# Substitutions in a minibinder against a fumarylacetoacetase-like protein

The starting design is a 79-residue minibinder that lays two helices and an N-terminal loop against its target, a fumarylacetoacetase-like C-terminal domain-containing protein from Alphaproteobacteria.

Target: MSGPLDDPRLARGMAAQAELRRKALAEGARPIGWKVGFGAPAGLAKLKITAPIVGFLLDRNVLASGATVPLSRFAMPVAEPEVAVEMGSDLPGGSDEAAAAAAIATLGPAIELADFAPLDDPEAILSGNIFQRHVIFGPRLPRPGGDTSGLVSTVTRNGAEVPAPDDVTANTGRIVTIVRHVADTLAAIGETLRAGDVIIAGSITPPLILNPEDRELVNALSPIGEVAVRFS

Starting binder: MKFFFDIFDDDEKNFYKKVYKVDKELQKLYKEYKNFSPDQKSLFLAIYYKFSDVAMFNDSDAMDEVLILLEEFKKFKKQ

In silico complex, binder last:
């Protein structure tokens, strides 16, 4: 069976990313989980890949809900409202859907902030950890199996609602599929998806390209809760 | 640590000015979105998704096409 890193560009990119992560951990950063990117049809086509690419999350990149982020420190700030998935148990690569579903404990809203560059080489993108700069988490509640039934994301930007799909997984794919893919990718680089890890599962809306006039983004994931970030 | 946004050449900076202009026009239309007809919602979302794709991949010619589509949308919306 082909694996998630059979593409040499992805294998090289993930090796460079793993070294970047190792250095951060050696400096005292604590791992908190993982992210996915470029999994929507346009991203897959542009990078000529067949599944989203995987990046890492560290404690030093987490901001509290409601934090103010100075946009002047970004070249091209991009915000992504997402679903966060918390693992309740370890999940090895090669796990089936039932095992992956059983390993999921909670879901909740998140916002990711990236400092984007217009690269089309997945090796380069992976090497820089997929432009990752910050993640902001809202509350998470038990959702056995990663069940998204009844979840509705209302995204507001500067107090106005941004058009978003009714199905929070429409642009990302099913939560269980994303979790399996992350587990498979981690196994390929000698890592394991662990209990307590949080995965941000990809942008619910198209990525939001921020501009200097942006003041606030809220991702309200009813009925679980909401998360906000402010800009200066 | 210094950010690298000053490393963009003049063409890249001009592209992102165009991106911000289109984004601001889209944000004005967000307020009206709930009142769009189903056909208007579908067309607006197609333009919005195309804008996001084009902006993320720095395709200046495609962004000019997005601007044209957006102006055409605004004309048809008023009919």
């Amino acid at each position: 069976m082909s694996g998630p890193l059979d593409d040499p560009r992805l294998a090289r990119g993930m090796a460079a990313q793993a070294e970047l992560r190792r250095k951060a951990l050696a400096e005292g950063a604590r791992p908190i989980g993982w992210k996915v990117g470029f999994g929507a049809p346009a991203g897959l086509a542009k990078l000529k890949i067949t599944a989203p690419i995987v990046g890492f999350l560290l404690d030093r990149n987490v901001l509290a809900s409601g934090a103010t982020v100075p946009l002047s420190r970004f070249a091209m700030p991009v915000a992504e409202p997402e679903v966060a998935v918390e693992m309740g148990s370890d999940l090895p690569g090669g796990s089936d859907e039932a095992a992956a579903a059983a390993a999921i404990a909670t879901l909740g809203p998140a916002i990711e902030l990236a400092d984007f560059a217009p690269l089309d080489d997945p090796e380069a993108i992976l090497s820089g950890n997929i432009f990752q700069r910050h993640v902001i988490f809202g509350p998470r509640l038990p959702r056995p199996g990663g069940d998204t039934s009844g979840l509705v994301s209302t995204v507001t930007r500067n107090g106005a609602e941004v058009p978003a799909p009714d199905d929070v997984t429409a642009n990302t794919g099913r939560i269980v599929t994303i979790v399996r893919h992350v587990a498979d990718t981690l196994a390929a680089i000698g890592e394991t998806l662990r209990a307590g890890d949080v995965i941000i599962a990809g942008s619910i809306t198209p990525p939001l390209i921020l501009n200097p006039e942006d003041r606030e983004l809220v991702n309200a994931l009813s009925p679980i809760g909401e998360v906000a970030v402010r800009f200066s | 640590m210094k950010f690298f946004f000053d490393i963009f050449d003049d063409d890249e900076k001009n592209f992102y000015k165009k991106v911000y202009k289109v984004d601001k026009e889209l944000q004005k239309l967000y307020k009206e979105y709930k009142n769009f007809s189903p056909d208007q919602k579908s067309l607006f979302l197609a333009i919005y998704y195309k804008f996001s794709d084009v902006a993320m991949f720095n395709d200046s010619d495609a962004m000019d096409e997005v601007l044209i589509l957006l102006e055409e949308f605004k004309k048809f919306k008023k009919q």

Binder helix 1 runs past target Ile209, Asn211 and Pro212, forming salt bridges with Arg157, Glu161 and Glu213. Helix 2 covers a largely nonpolar surface that includes target Phe38, Phe116 and Pro206. All structures and binding outcomes here come from computation, and none from measurement.

Each mutant is built from and compared with the reference, the best design so far. Substitutions always refer to the binder.

## Phe4Asn and Met56Val

What follows from Phe4Asn in the N-terminal loop and Met56Val in helix 2? The pair is predicted to be strongly beneficial and becomes the reference.

Binder Phe4 has no steady partner, whereas Asn4 forms a backbone-to-backbone hydrogen bond with target Phe74, and neighbouring Phe3 settles against target Pro77 and Leu210. The shorter Val56 keeps target Phe116 and trades Val78 and Ile209 for Pro207. A better-seated loop may explain the gain, though neither substitution is isolated.

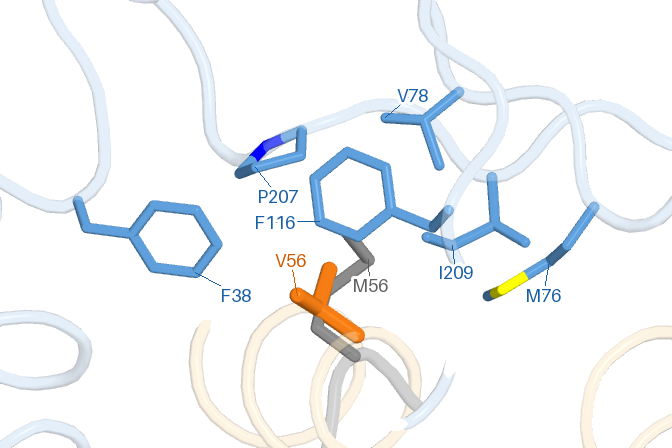
Met56Val near target Phe116, Pro207 and Ile209, with the old side chain gray, the new one orange and target residues blue. Each close-up shows one of several predicted models, with close polar atoms joined by dashes; the description keeps to bonds found in a majority of the models.

## Asp23Tyr and Asn58Val

How does the binder take Asp23Tyr in helix 1 with Asn58Val just after helix 2? The predicted effect is strongly negative.

Tyrosine cannot reproduce the salt bridge from binder Asp23 to target Arg157, and valine alters the side chain resting on target Pro118. The mutant cannot be placed reliably, so the cause stays open.

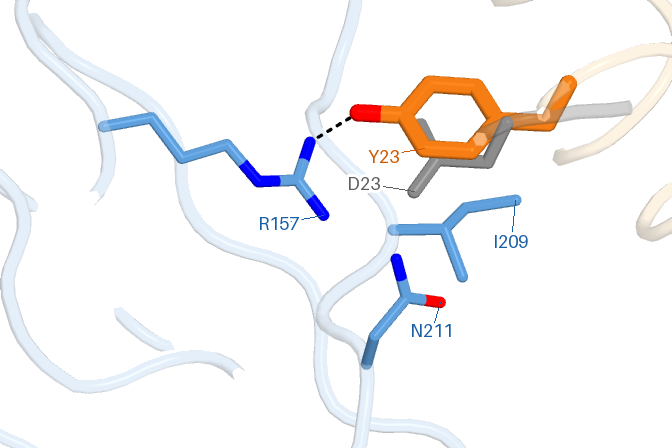
Asp23Tyr with target Arg157, Ile209 and Asn211.

## Glu12Asp, Asp23Asn, Leu45Phe and Asp59Leu

What do Glu12Asp, Asp23Asn, Leu45Phe and Asp59Leu do together? They are predicted to be highly deleterious.

The binder loses the charge facing target Arg157 and gains bulk where Leu45 meets target Pro163. Its Glu12 and Asp59 only graze target Pro118 and Lys46, respectively. With no dependable pose, no single substitution can be blamed.

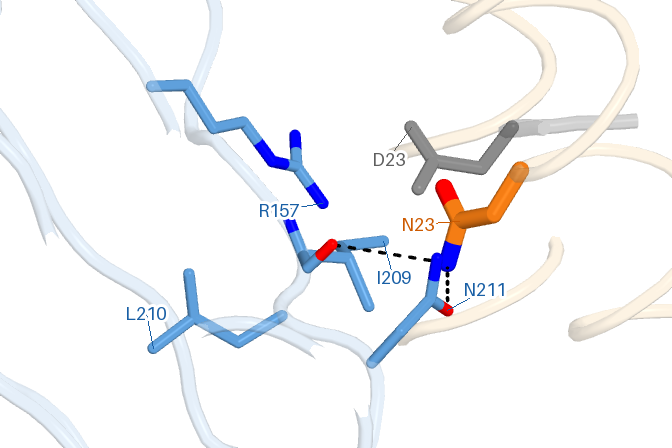
Asp23Asn beside target Arg157, Ile209, Leu210 and Asn211.

## Phe3Ile and Asn4Ile

What happens when Phe3Ile and Asn4Ile put two isoleucines in the N-terminal loop? A large negative effect is predicted.

Binder Phe3 nestles among target Leu71, Pro77 and Leu210 to Pro212, but Ile3 reaches only Ser72. The backbone bond from position 4 to target Phe74 also goes. Branched side chains may seat this stretch less well.

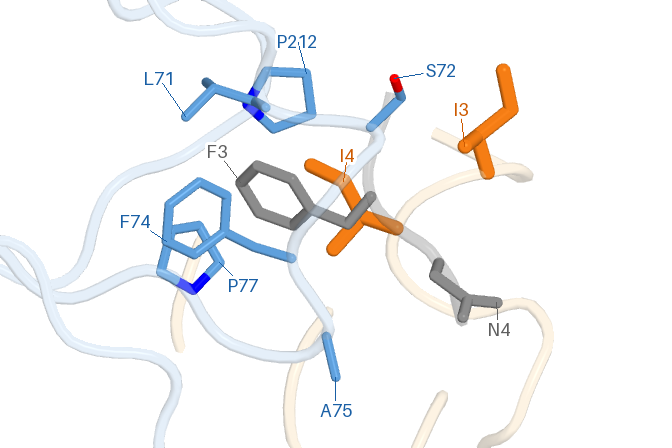
Phe3Ile and Asn4Ile near target Ser72, Phe74 and Pro77, with the old binder laid onto the new pose.

## Phe5Gln, Asp23Asn, Tyr49His and Asn58Phe

How does the combination of Phe5Gln, Asp23Asn, Tyr49His and Asn58Phe fare? It is predicted to be beneficial, and this mutant becomes the reference.

Binder Gln5 hydrogen-bonds to the backbone of target Ala75, which Phe5 only brushes. Asn23 gives up the Arg157 salt bridge for hydrogen bonds to target Asn211 and the Ile209 backbone. His49 keeps target Pro206 but loses the bond to Asn171. Phe58 extends its reach from target Pro118 to Met76, Phe116 and Ala117, a nonpolar patch suited to a ring.

The credit cannot be divided, but the Arg157 bridge appears dispensable, and Asp23Asn need not have caused the earlier setback.

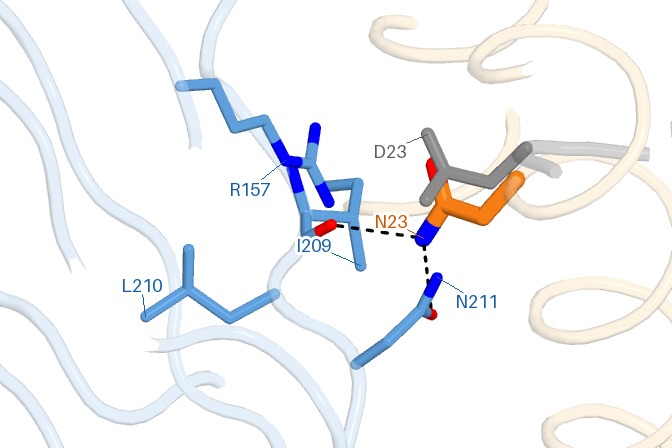
Asp23Asn among target Arg157, Ile209, Leu210 and Asn211.

## Phe8Asn, Glu12Asn, Gln27Gly and Ser52Glu

Where do Phe8Asn, Glu12Asn, Gln27Gly and Ser52Glu leave the design? Their predicted effect is sharply negative.

Binder Asn8 loses the ring's hold on target Ala75 and Met76, Asn12 draws back from Pro118, and Gly27 sheds only faint contacts. Glu52 stays against target Pro206 and Pro207 but lacks serine's hydrogen bond to the Pro207 backbone. A carboxylate cannot donate to a backbone carbonyl, which may contribute.

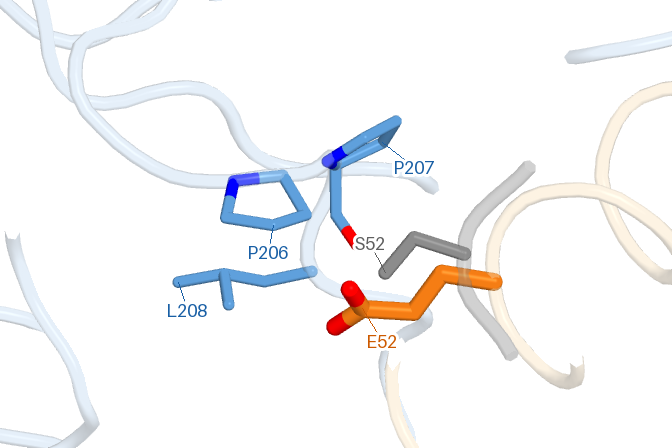
Ser52Glu beside target Pro206, Pro207 and Leu208.

## Phe3Lys and Asn23Gly

What comes of pairing Phe3Lys with Asn23Gly? The mutant is predicted to be strongly deleterious.

Neither new residue holds a steady contact. The binder loses the ring between target Leu71, Pro77 and Pro212, along with Asn23's hydrogen bonds to target Ile209 and Asn211. Lysine probably suits that nonpolar site poorly, and glycine has no side chain to bond with.

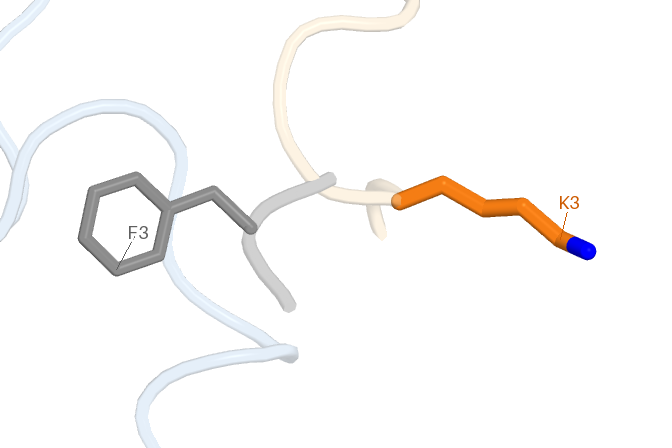
Phe3Lys, with the old binder laid onto the new pose and no target residue close enough to be drawn.

## Tyr16Leu and Leu67Glu

What is the effect of Tyr16Leu in helix 1 with Leu67Glu in helix 3? The predicted effect is positive, and both are carried into the new reference.

Binder Leu16 retains target Met76, a natural partner for an aliphatic side chain, but loses tyrosine's hydrogen bond to the Leu210 backbone. Position 67 has no steady contact before or after. Elsewhere, binder Phe8 reaches target Pro118 and Lys24 regains a salt bridge with Glu213, while other contacts lapse. These shifts do not clearly explain the gain.

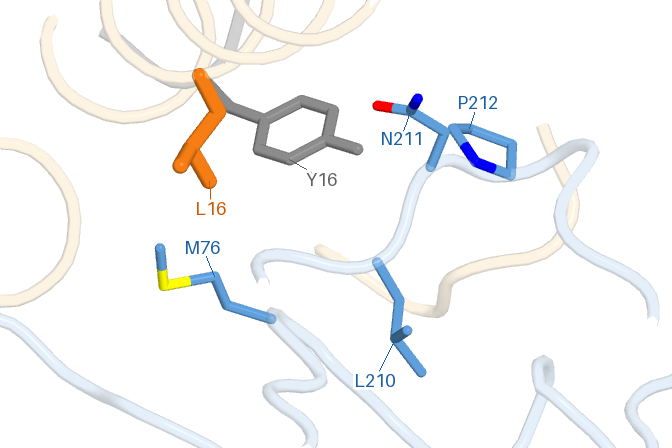
Tyr16Leu near target Met76, Leu210, Asn211 and Pro212.

## Phe51Tyr and Ser52Ala

How does helix 2 respond when Phe51Tyr adds a hydroxyl and Ser52Ala removes one? The exchange is predicted to be highly deleterious.

In the reference, binder Phe51 only skims target Ile209, while Ser52 bonds to the Pro207 backbone. Alanine cannot supply that side-chain bond, a plausible cost, though the mutant's placement is too uncertain to confirm it.

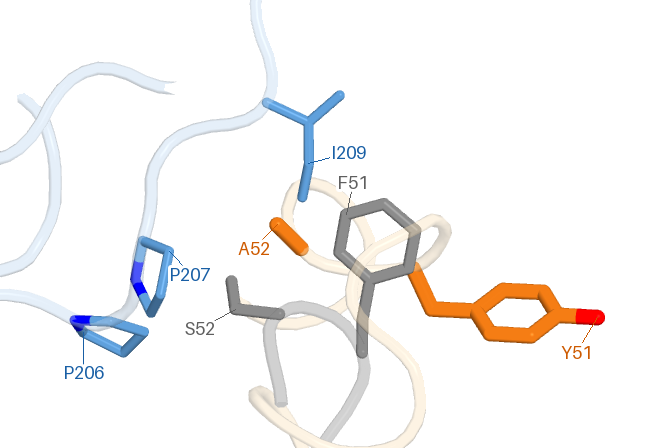
Ser52Ala and Phe51Tyr with target Pro206, Pro207 and Ile209.

## Asn23Gly, Tyr48Phe, Ser52Asp and Phe58Asp

What results from Asn23Gly, Tyr48Phe, Ser52Asp and Phe58Asp? The prediction is again a large negative effect, with no trustworthy pose.

The binder loses the hydrogen-bond donors at positions 23 and 52, and a charge replaces the ring on target Met76, Ala117 and Pro118. Any of these could matter. Tyr48Phe, facing target Pro163 and Pro206, is chemically milder but cannot be judged separately.

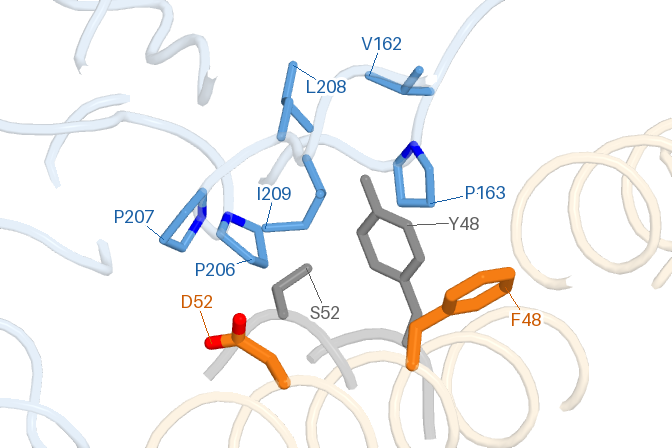
Tyr48Phe and Ser52Asp near target Pro163, Pro206 and Pro207, with the mutant laid onto the earlier design's pose.

## Tyr48Asn and Ser52Ala

What if Ser52Ala comes with Tyr48Asn, one helical turn away? This pair is predicted to be strongly deleterious, and its position on the target is unresolved.

Binder Asn48 lacks the ring that lies against target Pro163 and Pro206, and Ala52 lacks the hydroxyl for Pro207. Every replacement of Ser52 accompanies a large predicted loss, suggesting that a small donor matters here, though it never changes alone.

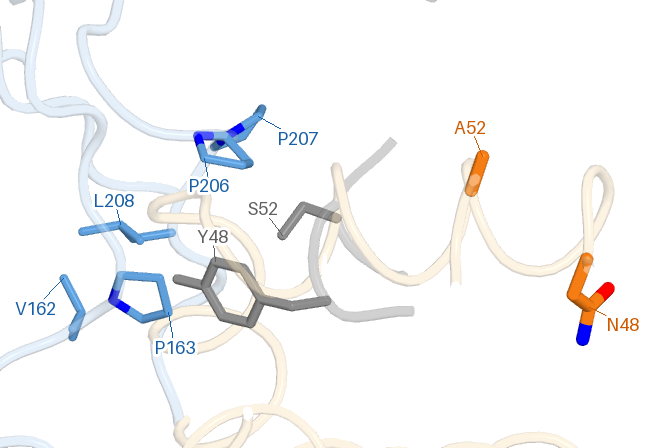
Ser52Ala and Tyr48Asn near target Pro163, Pro206 and Pro207, with the mutant laid onto the earlier design's pose.

## Lys24Leu and Lys77Val

What does removing two positive charges through Lys24Leu and Lys77Val do? It is predicted to be neutral, so the reference stands.

Binder Leu24 still touches target Asn211 but cannot form the salt bridge with Glu213. Position 77, in helix 3, makes no lasting contact in either form. The bridge may be worth little, or a new hydrogen bond from binder Gln27 to target Asn211 may compensate.

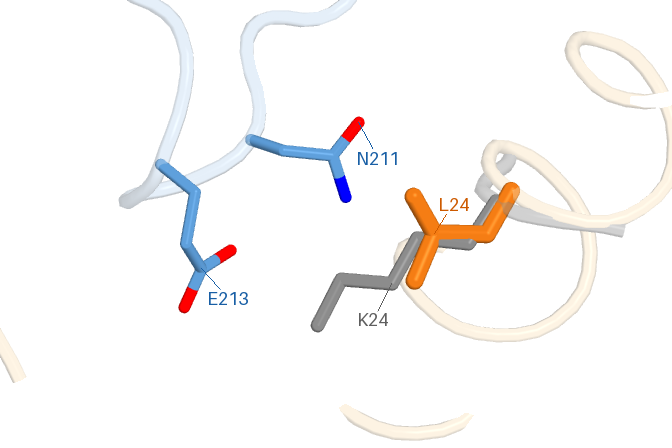
Lys24Leu beside target Asn211 and Glu213.

## Phe3Leu, Phe8Ile, Phe57Ile and Phe58Ala

How do aliphatic side chains compare with rings in Phe3Leu, Phe8Ile, Phe57Ile and Phe58Ala? Their predicted effect is strongly negative.

Binder Leu3 loses target Leu210 and Asn211, and Ile8 keeps no steady partner. Ile57 retains target Lys46 and gains Ala42 but lets go of Phe38, Leu47 and Asp120, while Ala58 holds only Pro118. The smaller side chains apparently cover too little surface.

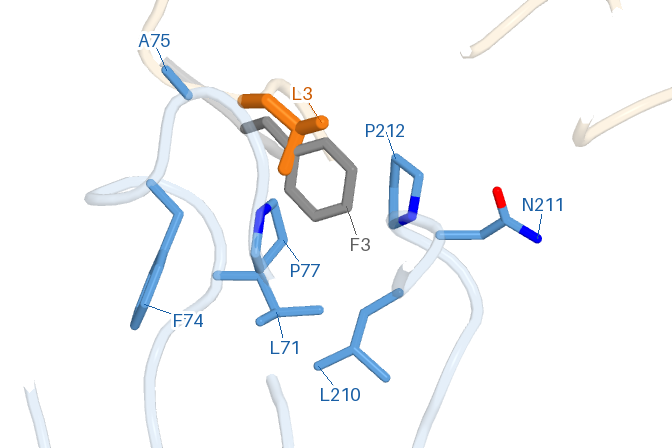
Phe3Leu among target Leu71, Pro77, Leu210 and Pro212.

## Lys2Ser and Tyr20Arg

What changes with Lys2Ser in the loop and Tyr20Arg in helix 1? The mutant is predicted to be deleterious.

Binder Lys2 lies along target Leu71 and Ser232, with its backbone bonded to that of Ser72. Ser2 makes only glancing contacts, and Arg20 keeps target Pro212 but loses Ile209. These losses seem to outweigh any relief from removing a positive charge near target Arg215.

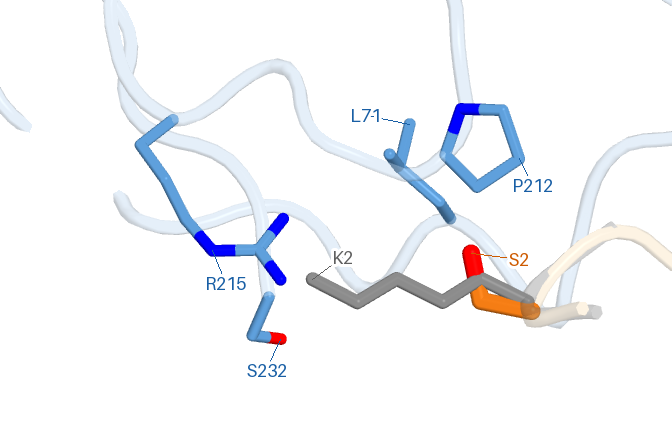
Lys2Ser near target Leu71, Pro212, Arg215 and Ser232.

## Phe3Thr and Phe57Leu

How do Phe3Thr and Phe57Leu affect the design? A negative effect is predicted.

Binder Thr3 keeps target Leu71 and Pro77 but no longer reaches Leu210 to Pro212. Leu57 retains target Phe38 and Lys46 while losing Leu47 and Asp120. Each seems to fill only part of the space a ring occupies.

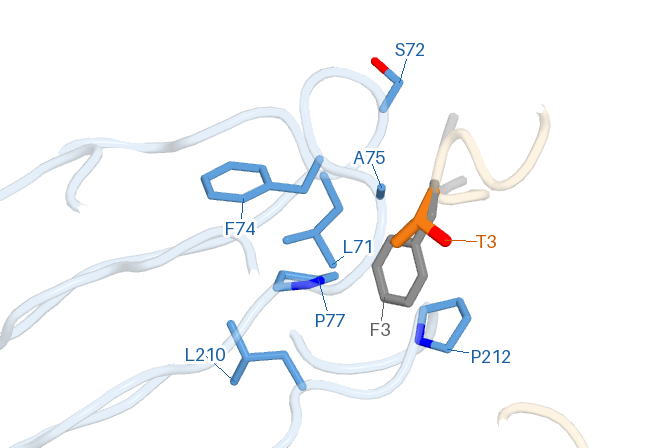
Phe3Thr among target Leu71, Pro77, Leu210 and Pro212.

## Lys2Trp and Phe8Asn

What happens when the loop gains a ring through Lys2Trp and loses one through Phe8Asn? The swap is predicted to be deleterious.

Binder Trp2 rests on target Pro212, leaving Leu71, Ser232 and the backbone bond to Ser72, which binder Asn4 now makes. Asn8 abandons target Ala75, Met76 and Pro118. The new ring apparently fails to offset these losses.

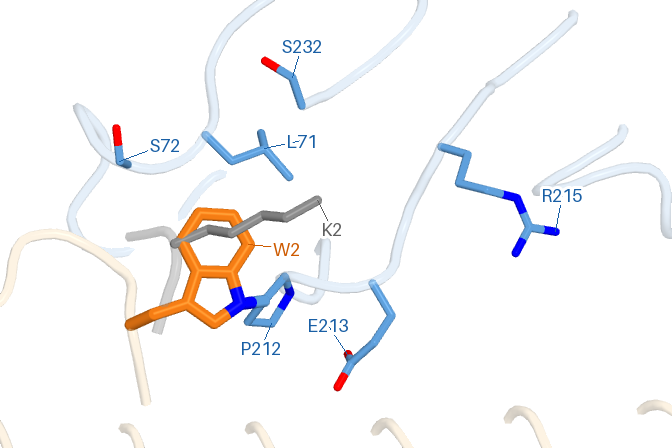
Lys2Trp near target Leu71, Ser72, Pro212 and Arg215.

## Lys2Trp and Val19Thr

How does Lys2Trp fare alongside Val19Thr in helix 1? Here too the predicted effect is negative.

Binder Trp2 again moves to target Pro212, and Gln5 loses its bond to the Ala75 backbone. Thr19 gives up only a light touch on target Ile209, so a disturbed loop is the likelier cause, though this is an inference.

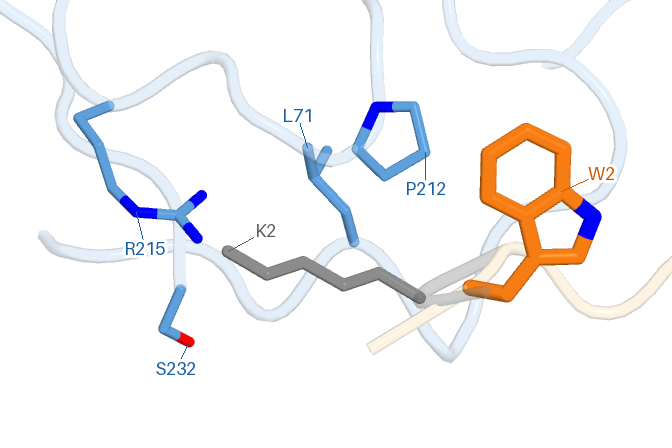
Lys2Trp with target Leu71, Pro212, Arg215 and Ser232.

## What the predictions favor

The best design is the reference established by Tyr16Leu and Leu67Glu, which also carries Phe4Asn, Phe5Gln, Asp23Asn, Tyr49His, Met56Val and Asn58Phe. Its modelled interface is confident, and its predicted advantage over the start is large.

Final binder: MKFNQDIFDDDEKNFLKKVYKVNKELQKLYKEYKNFSPDQKSLFLAIYHKFSDVAVFFDSDAMDEVEILLEEFKKFKKQ

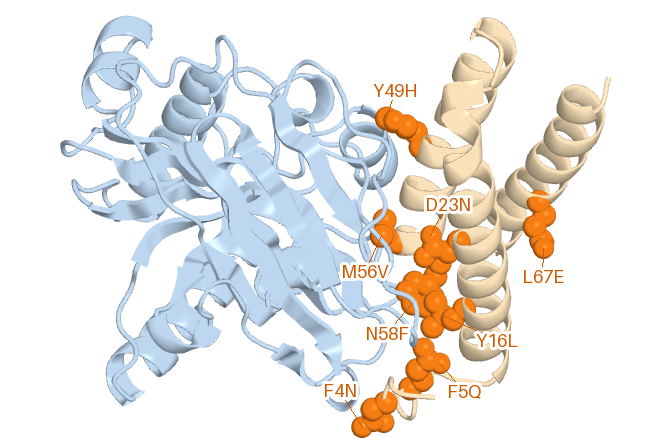
The final complex, with the target pale blue, the binder pale orange and side chains that differ from the start as orange spheres.

Although no substitution is tested alone, the predictions favor aromatic rings on the target's nonpolar patches. Binder Phe3 fits between target Leu71, Pro77 and Pro212, Phe8 and Phe58 cover Met76 and Pro118, Tyr48 lies on Pro163 and Pro206, and Phe57 meets Phe38 and Leu47. Aliphatic residues appear sufficient at binder positions 16 and 56.

They also favor hydrogen bonds to the target backbone: from the binder's main chain at Lys2 and Asn4 to Ser72 and Phe74, and from neutral, polar Gln5, Asn23 and Ser52 to Ala75, Ile209 and Pro207. Salt bridges to target Arg157 and Glu213 look optional. The changes to avoid are shrinking or charging the key phenylalanines, replacing Ser52, and putting glycine or tyrosine at position 23 or serine or tryptophan at position 2.